# Editing an antibody against sorting nexin-3

The target is a fungal sorting nexin-3, from a protein family involved in endosomal sorting. The binder is an antibody Fv, made of heavy and light variable domains.

Target sequence: MEASPKKPEALQRPDIKQQSFAEIYGVPENFLEIEVRSPQTHGIARKMYTDYEIVCRTNIPVFKLKSSVVRRRYSDFECFREILERESTRVSIPSLPGKVFTNRFSDEVIEARREGLEKFLQTVAGHPLLQTGSKVLCAFIQDPQWDKNQWI

Starting antibody: VH: QVHLVQSGAEVKKPGASVKVSCKASGYTFTRFYIHWVRQAPGQRLEWMGWIYPGNGETRYSQKFQDRVTITRDTSASTAYMELSSLRSEDTAVYYCALVLNAGPLFTGTIWGQGTMVTVSS VL: DIVMTQSPDSLAVSLGERATINCKSSQNLFHSQFGLNALAWYQQKPGQPPKLLFYWASFRASGVPDRFSGSGSGTDFTLTISSLQAEDVAVYYCHQYYSDPRTFGGGTKVEIK

The site on the target has two main parts. One runs from Tyr25 through a loop containing Asn30 and Phe31 into a strand carrying Leu32, Glu33 and Glu35. The other is a largely helical patch from Gln122 to Leu129.

Nothing here was tested at the bench: structures and effects on binding are all model predictions. Numbering is sequential along each chain. Each trial is compared with the reference, the best design so far, which is initially the starting antibody.

## Light phenylalanine 34 to lysine

Can a flexible, charged chain replace this ring in CDR-L1? The design ranks far worse. Phe34 hydrogen-bonds through its backbone to target His127, while the variant has no reliable placement on the target. Lysine has the same backbone groups, so that bond alone does not explain the loss.

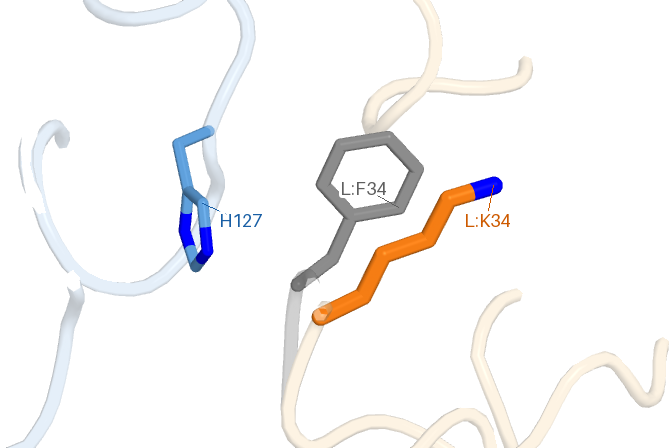
Light phenylalanine 34 to lysine beside target His127, with the old side chain gray, the new one orange and target residues blue. The close-ups each come from a single predicted structure, whose polar contacts are dashed; only those that persist from model to model count as bonds in the text.

## Heavy leucine 105 to proline and light tyrosine 55 to valine

What happens when both residues shrink? The pair is predicted to destabilize the complex severely. Leu105 in CDR-H3 lies against target Thr123, Gly126 and His127, and framework Tyr55 touches and hydrogen-bonds to target Asn30. Proline constrains the loop and valine lacks a hydroxyl. The binding position becomes uncertain, and either edit could be responsible.

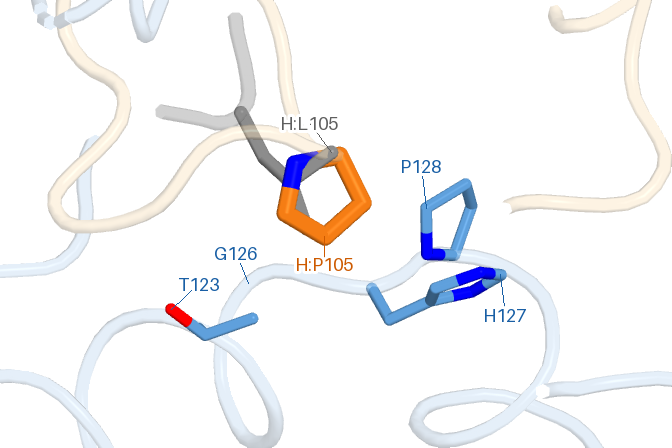
Heavy leucine 105 to proline near target Thr123, Gly126, His127 and Pro128.

## Heavy glycine 103 to arginine

Is there room for a long side chain here in CDR-H3? This design ranks worse. Gly103 only grazes target Gln122, and with arginine the model finds no convincing arrangement. The loop may need glycine's small size or backbone freedom.

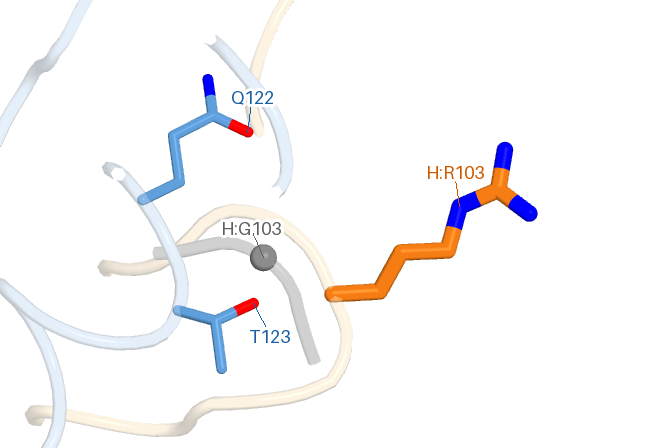
Heavy glycine 103 to arginine, laid onto the earlier pose, near target Gln122 and Thr123.

## Heavy threonine 107 to isoleucine

Is a hydroxyl worth trading for more hydrocarbon? The edit ranks better and enters the reference. Thr107 in CDR-H3 makes two hydrogen bonds to target Asn30. Isoleucine keeps the one from its own backbone and adds packing against target Leu32 and Gly126, suggesting that nonpolar bulk suits this spot.

The antibody also shifts. Heavy Arg31 gains a salt bridge to target Glu118, and light Ser62 a backbone hydrogen bond to target Asn30. Heavy Arg31 and Phe32 stop packing against target Glu33 and Phe31, respectively.

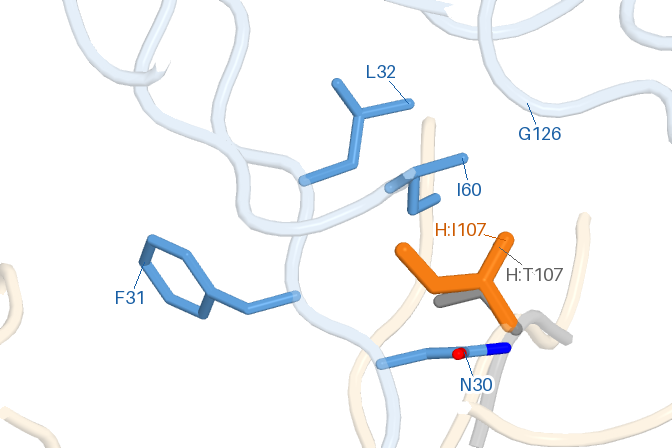
Heavy threonine 107 to isoleucine among target Asn30, Phe31, Leu32, Ile60 and Gly126.

## Heavy isoleucine 107 to arginine

Does a longer, charged residue suit the same spot? It ranks much worse. Isoleucine's contacts with target Asn30, Leu32 and Gly126 give way to an unsettled binding position. Arginine probably brings too much length and charge to this nonpolar contact.

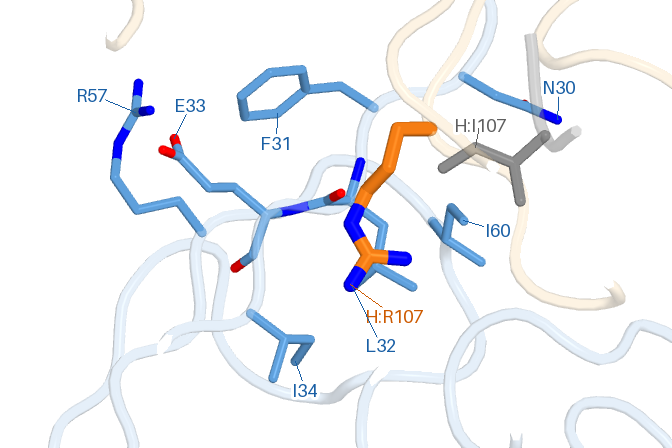
Heavy isoleucine 107 to arginine, laid onto the earlier pose, near target Asn30, Leu32 and Glu33.

## Heavy threonine 28 to proline

How does CDR-H1 respond to a rigid residue? A large destabilization is predicted. Thr28 hydrogen-bonds to target Glu33, which proline, having no donor, merely brushes. As the antibody moves, heavy Val2 and Tyr27 leave target Phe31, and heavy Arg31 loses its bridge to target Glu118. The threonine may help position the whole loop.

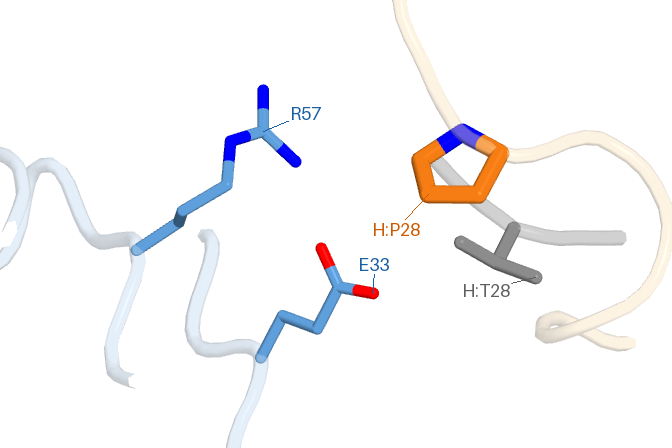
Heavy threonine 28 to proline near target Glu33 and Arg57.

## Heavy glycine 103 to arginine, with isoleucine 107

How does this edit fare with heavy Ile107 present? This time it ranks far worse. Glycine's faint contact with target Gln122 again gives way to an unreliable placement, supporting the idea that the loop accommodates arginine poorly.

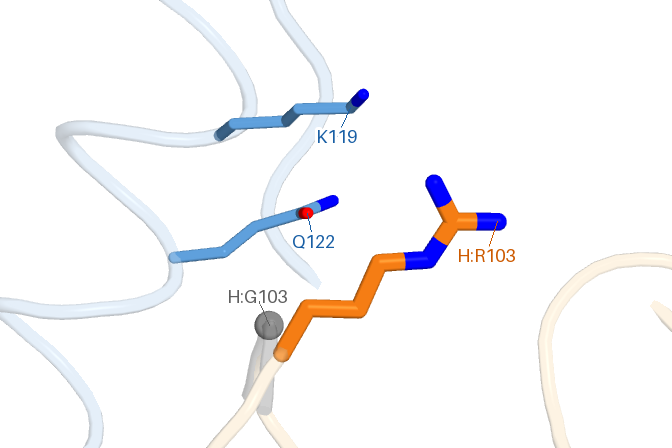
Heavy glycine 103 to arginine near target Lys119 and Gln122.

## Light phenylalanine 59 to leucine

Can one hydrophobic residue stand in for another in CDR-L2? Leucine is predicted to destabilize the complex greatly. Phe59 rests on target Pro128 and Leu129, whereas the variant cannot be placed with confidence. Aromatic faces pack well against proline, so shape probably matters as well as hydrophobicity.

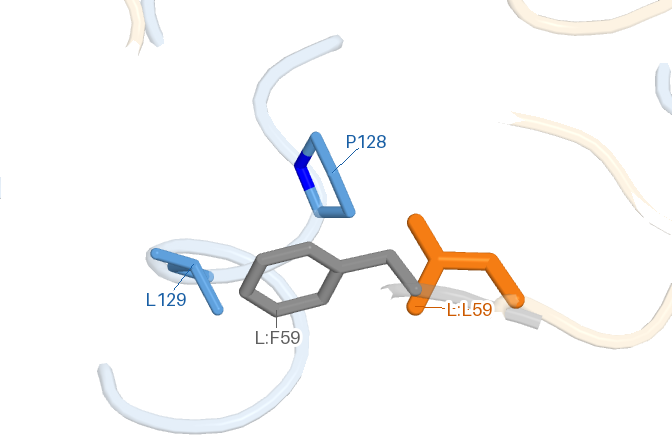
Light phenylalanine 59 to leucine beside target Pro128 and Leu129.

## Heavy arginine 31 to serine

What does a short, neutral residue do at this CDR-H1 position? The ranking drops steeply. In the reference, Arg31 lies against target Glu35 and forms salt bridges with it and Glu118. Serine scarcely reaches target Glu33, and the antibody binds in a different orientation. These acids appear to favor a long, positive partner.

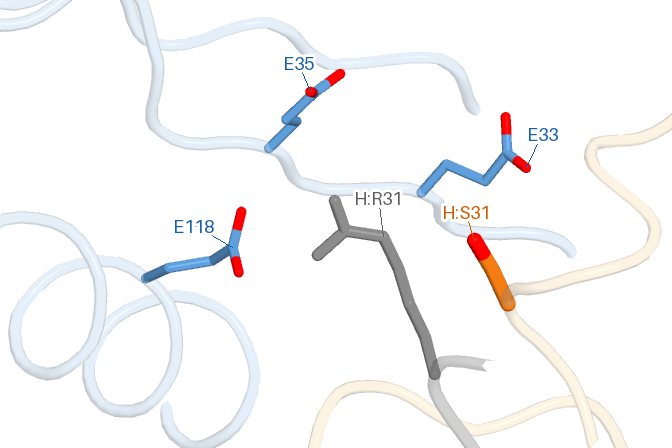
Heavy arginine 31 to serine near target Glu33, Glu35 and Glu118.

## Light phenylalanine 34 to tyrosine

Does a hydroxyl on this ring matter? The design ranks about the same, so the reference keeps phenylalanine. The backbone hydrogen bond to target His127 survives a shift in position. Taken with the lysine result, this suggests a preference for an uncharged aromatic residue.

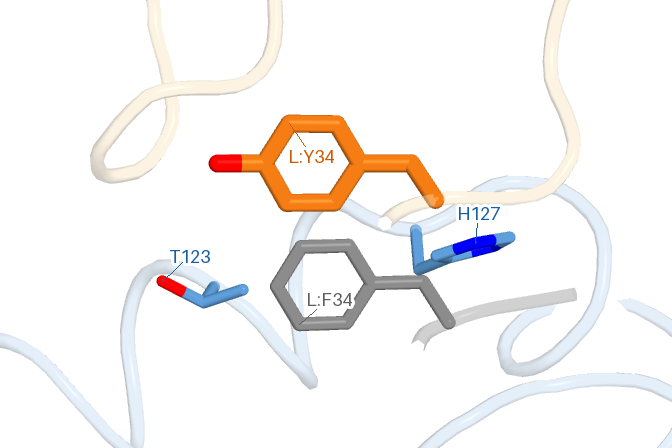
Light phenylalanine 34 to tyrosine near target Thr123 and His127.

## Light alanine 61 to leucine

What does extra bulk do here in CDR-L2? Leucine is predicted to stabilize the complex and is carried forward. Alanine only skims target Glu29 and Asn30, while leucine packs against Asn30, plausibly filling spare room. In the adjusted complex, heavy Arg31 again packs against target Glu33, though light Ser62 loses its hydrogen bond to target Asn30.

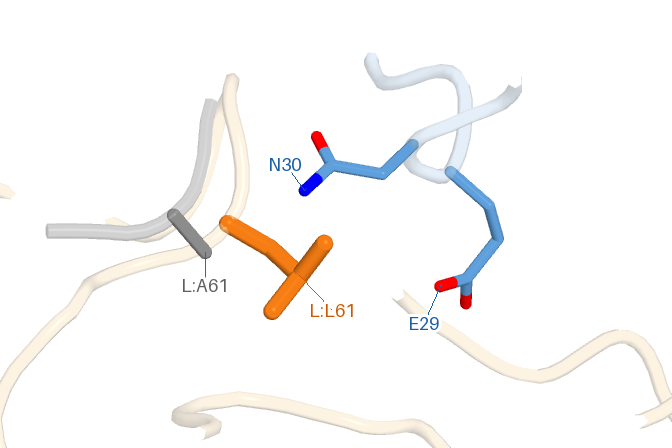
Light alanine 61 to leucine beside target Glu29 and Asn30.

## Heavy leucine 105 to methionine and light serine 62 to alanine

How does a more flexible side chain combine with a less polar one? The pair ranks better, and both edits join the reference. Leu105 by now touches target Thr123 and His127, and methionine reaches Gly126 as well. Ser62 in CDR-L2 rests against target Pro61, whereas alanine just brushes target Pro28.

With the accompanying shift, heavy Ala102 gains packing against target Leu32 and Gln122, and heavy Ile107 against target Asn30. Methionine may follow the helix surface more closely, but neither edit is tested alone, so the credit cannot be divided.

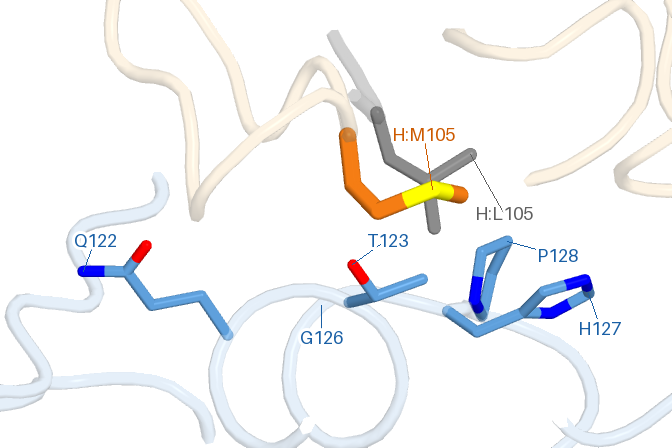
Heavy leucine 105 to methionine among target Gln122, Thr123, Gly126, His127 and Pro128.

## Heavy alanine 102 to serine

What does one added hydroxyl do in CDR-H3? The design ranks far worse. Ala102 touches target Leu32 and Gln122. Serine stays against Gln122 and hydrogen-bonds to its backbone, but loses Leu32 as the antibody shifts. The new bond may not repay the cost of drawing a hydroxyl out of water and giving up nonpolar packing.

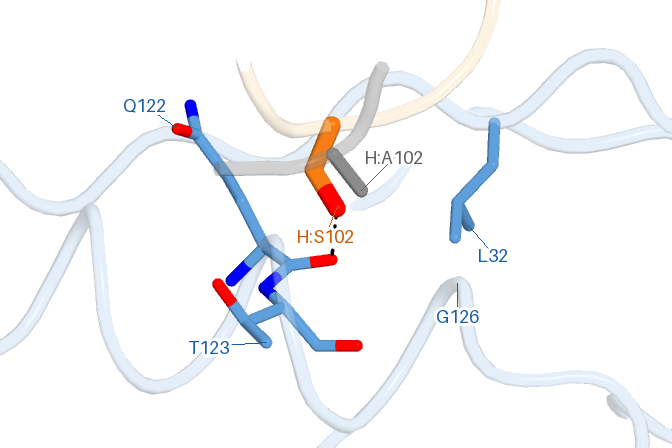
Heavy alanine 102 to serine among target Leu32, Gln122, Thr123 and Gly126.

## Heavy glycine 26 to serine

Can this CDR-H1 glycine take a small side chain? Serine ranks worse. Gly26 makes a backbone hydrogen bond to target Arg57, while serine holds no lasting contact. Heavy Tyr27 and Leu100 also slip off target Phe31. Glycine may allow a backbone shape that serine disfavors.

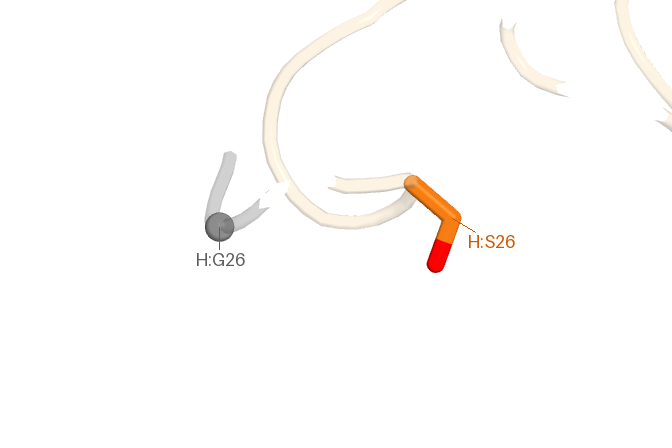
Heavy glycine 26 to serine, with the old binder laid onto the new pose and no target residue close enough to draw.

## Heavy isoleucine 107 to proline

Does a nonpolar ring serve as well as a branched chain? The model predicts a much less stable complex. Ile107 packs against target Asn30 and Gly126 and hydrogen-bonds to Asn30 through its backbone. Proline, which lacks a backbone NH, keeps no consistent contact.

The interface rearranges. Heavy Phe32 meets target Leu32, and heavy Leu100 and Ala102 form backbone hydrogen bonds with it. However, Ala102 loses its packing there, and heavy Met105 leaves target Thr123 and Gly126. The new bonds apparently cannot compensate.

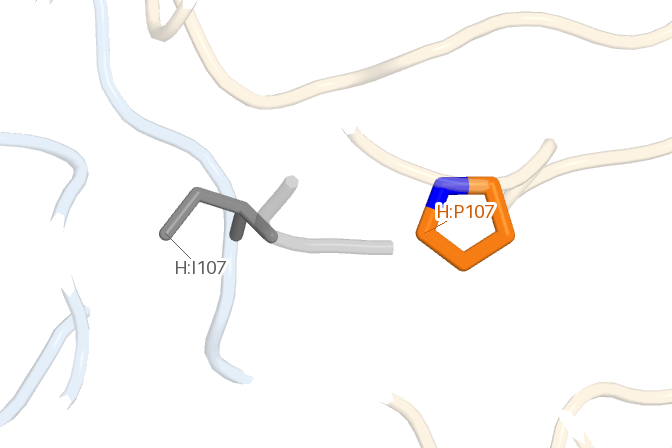
Heavy isoleucine 107 to proline, with the old binder laid onto the new pose and no target residue close enough to draw.

## The resulting design and what the target favors

The best design carries heavy threonine 107 to isoleucine, heavy leucine 105 to methionine, light alanine 61 to leucine and light serine 62 to alanine. It ranks far better than the start, with a confidently modelled interface.

Final antibody: VH: QVHLVQSGAEVKKPGASVKVSCKASGYTFTRFYIHWVRQAPGQRLEWMGWIYPGNGETRYSQKFQDRVTITRDTSASTAYMELSSLRSEDTAVYYCALVLNAGPMFIGTIWGQGTMVTVSS VL: DIVMTQSPDSLAVSLGERATINCKSSQNLFHSQFGLNALAWYQQKPGQPPKLLFYWASFRLAGVPDRFSGSGSGTDFTLTISSLQAEDVAVYYCHQYYSDPRTFGGGTKVEIK

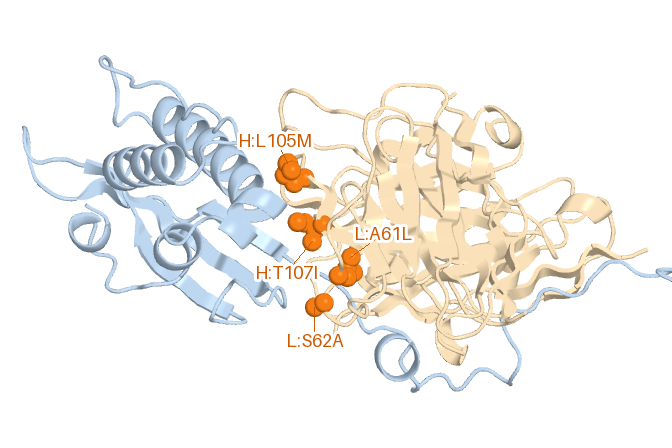
The whole final complex, with the target pale blue, the binder pale orange and side chains that differ from the start as orange spheres.

The predictions favor nonpolar CDR-H3 side chains across the target's loop, strand and helix: a small heavy Ala102 against Leu32 and Gln122, and heavy Ile107 against Gly126 and Asn30, with its backbone hydrogen bond intact. Heavy Met105 covers target Thr123, Gly126 and His127, though its benefit is seen only together with light Ala62.

On the light chain, they favor an aromatic residue at position 34 beside target His127, Phe59 over target Pro128 and Leu129, and leucine's bulk at position 61 beside target Glu29 and Asn30. The target's acidic strand calls for different chemistry: a hydrogen-bond donor at heavy 28 and a long positive side chain at heavy 31. Heavy Val2, Tyr27, Phe32 and Leu100 surround target Phe31, and that packing is partly lost in some poorer designs.

The predictions disfavor positive charge at heavy 103, heavy 107 and light 34, proline at heavy 28 and 107, and serine in place of heavy Gly26 or Ala102. At this site, an extra hydrogen bond appears to be a poor trade when it costs nonpolar packing.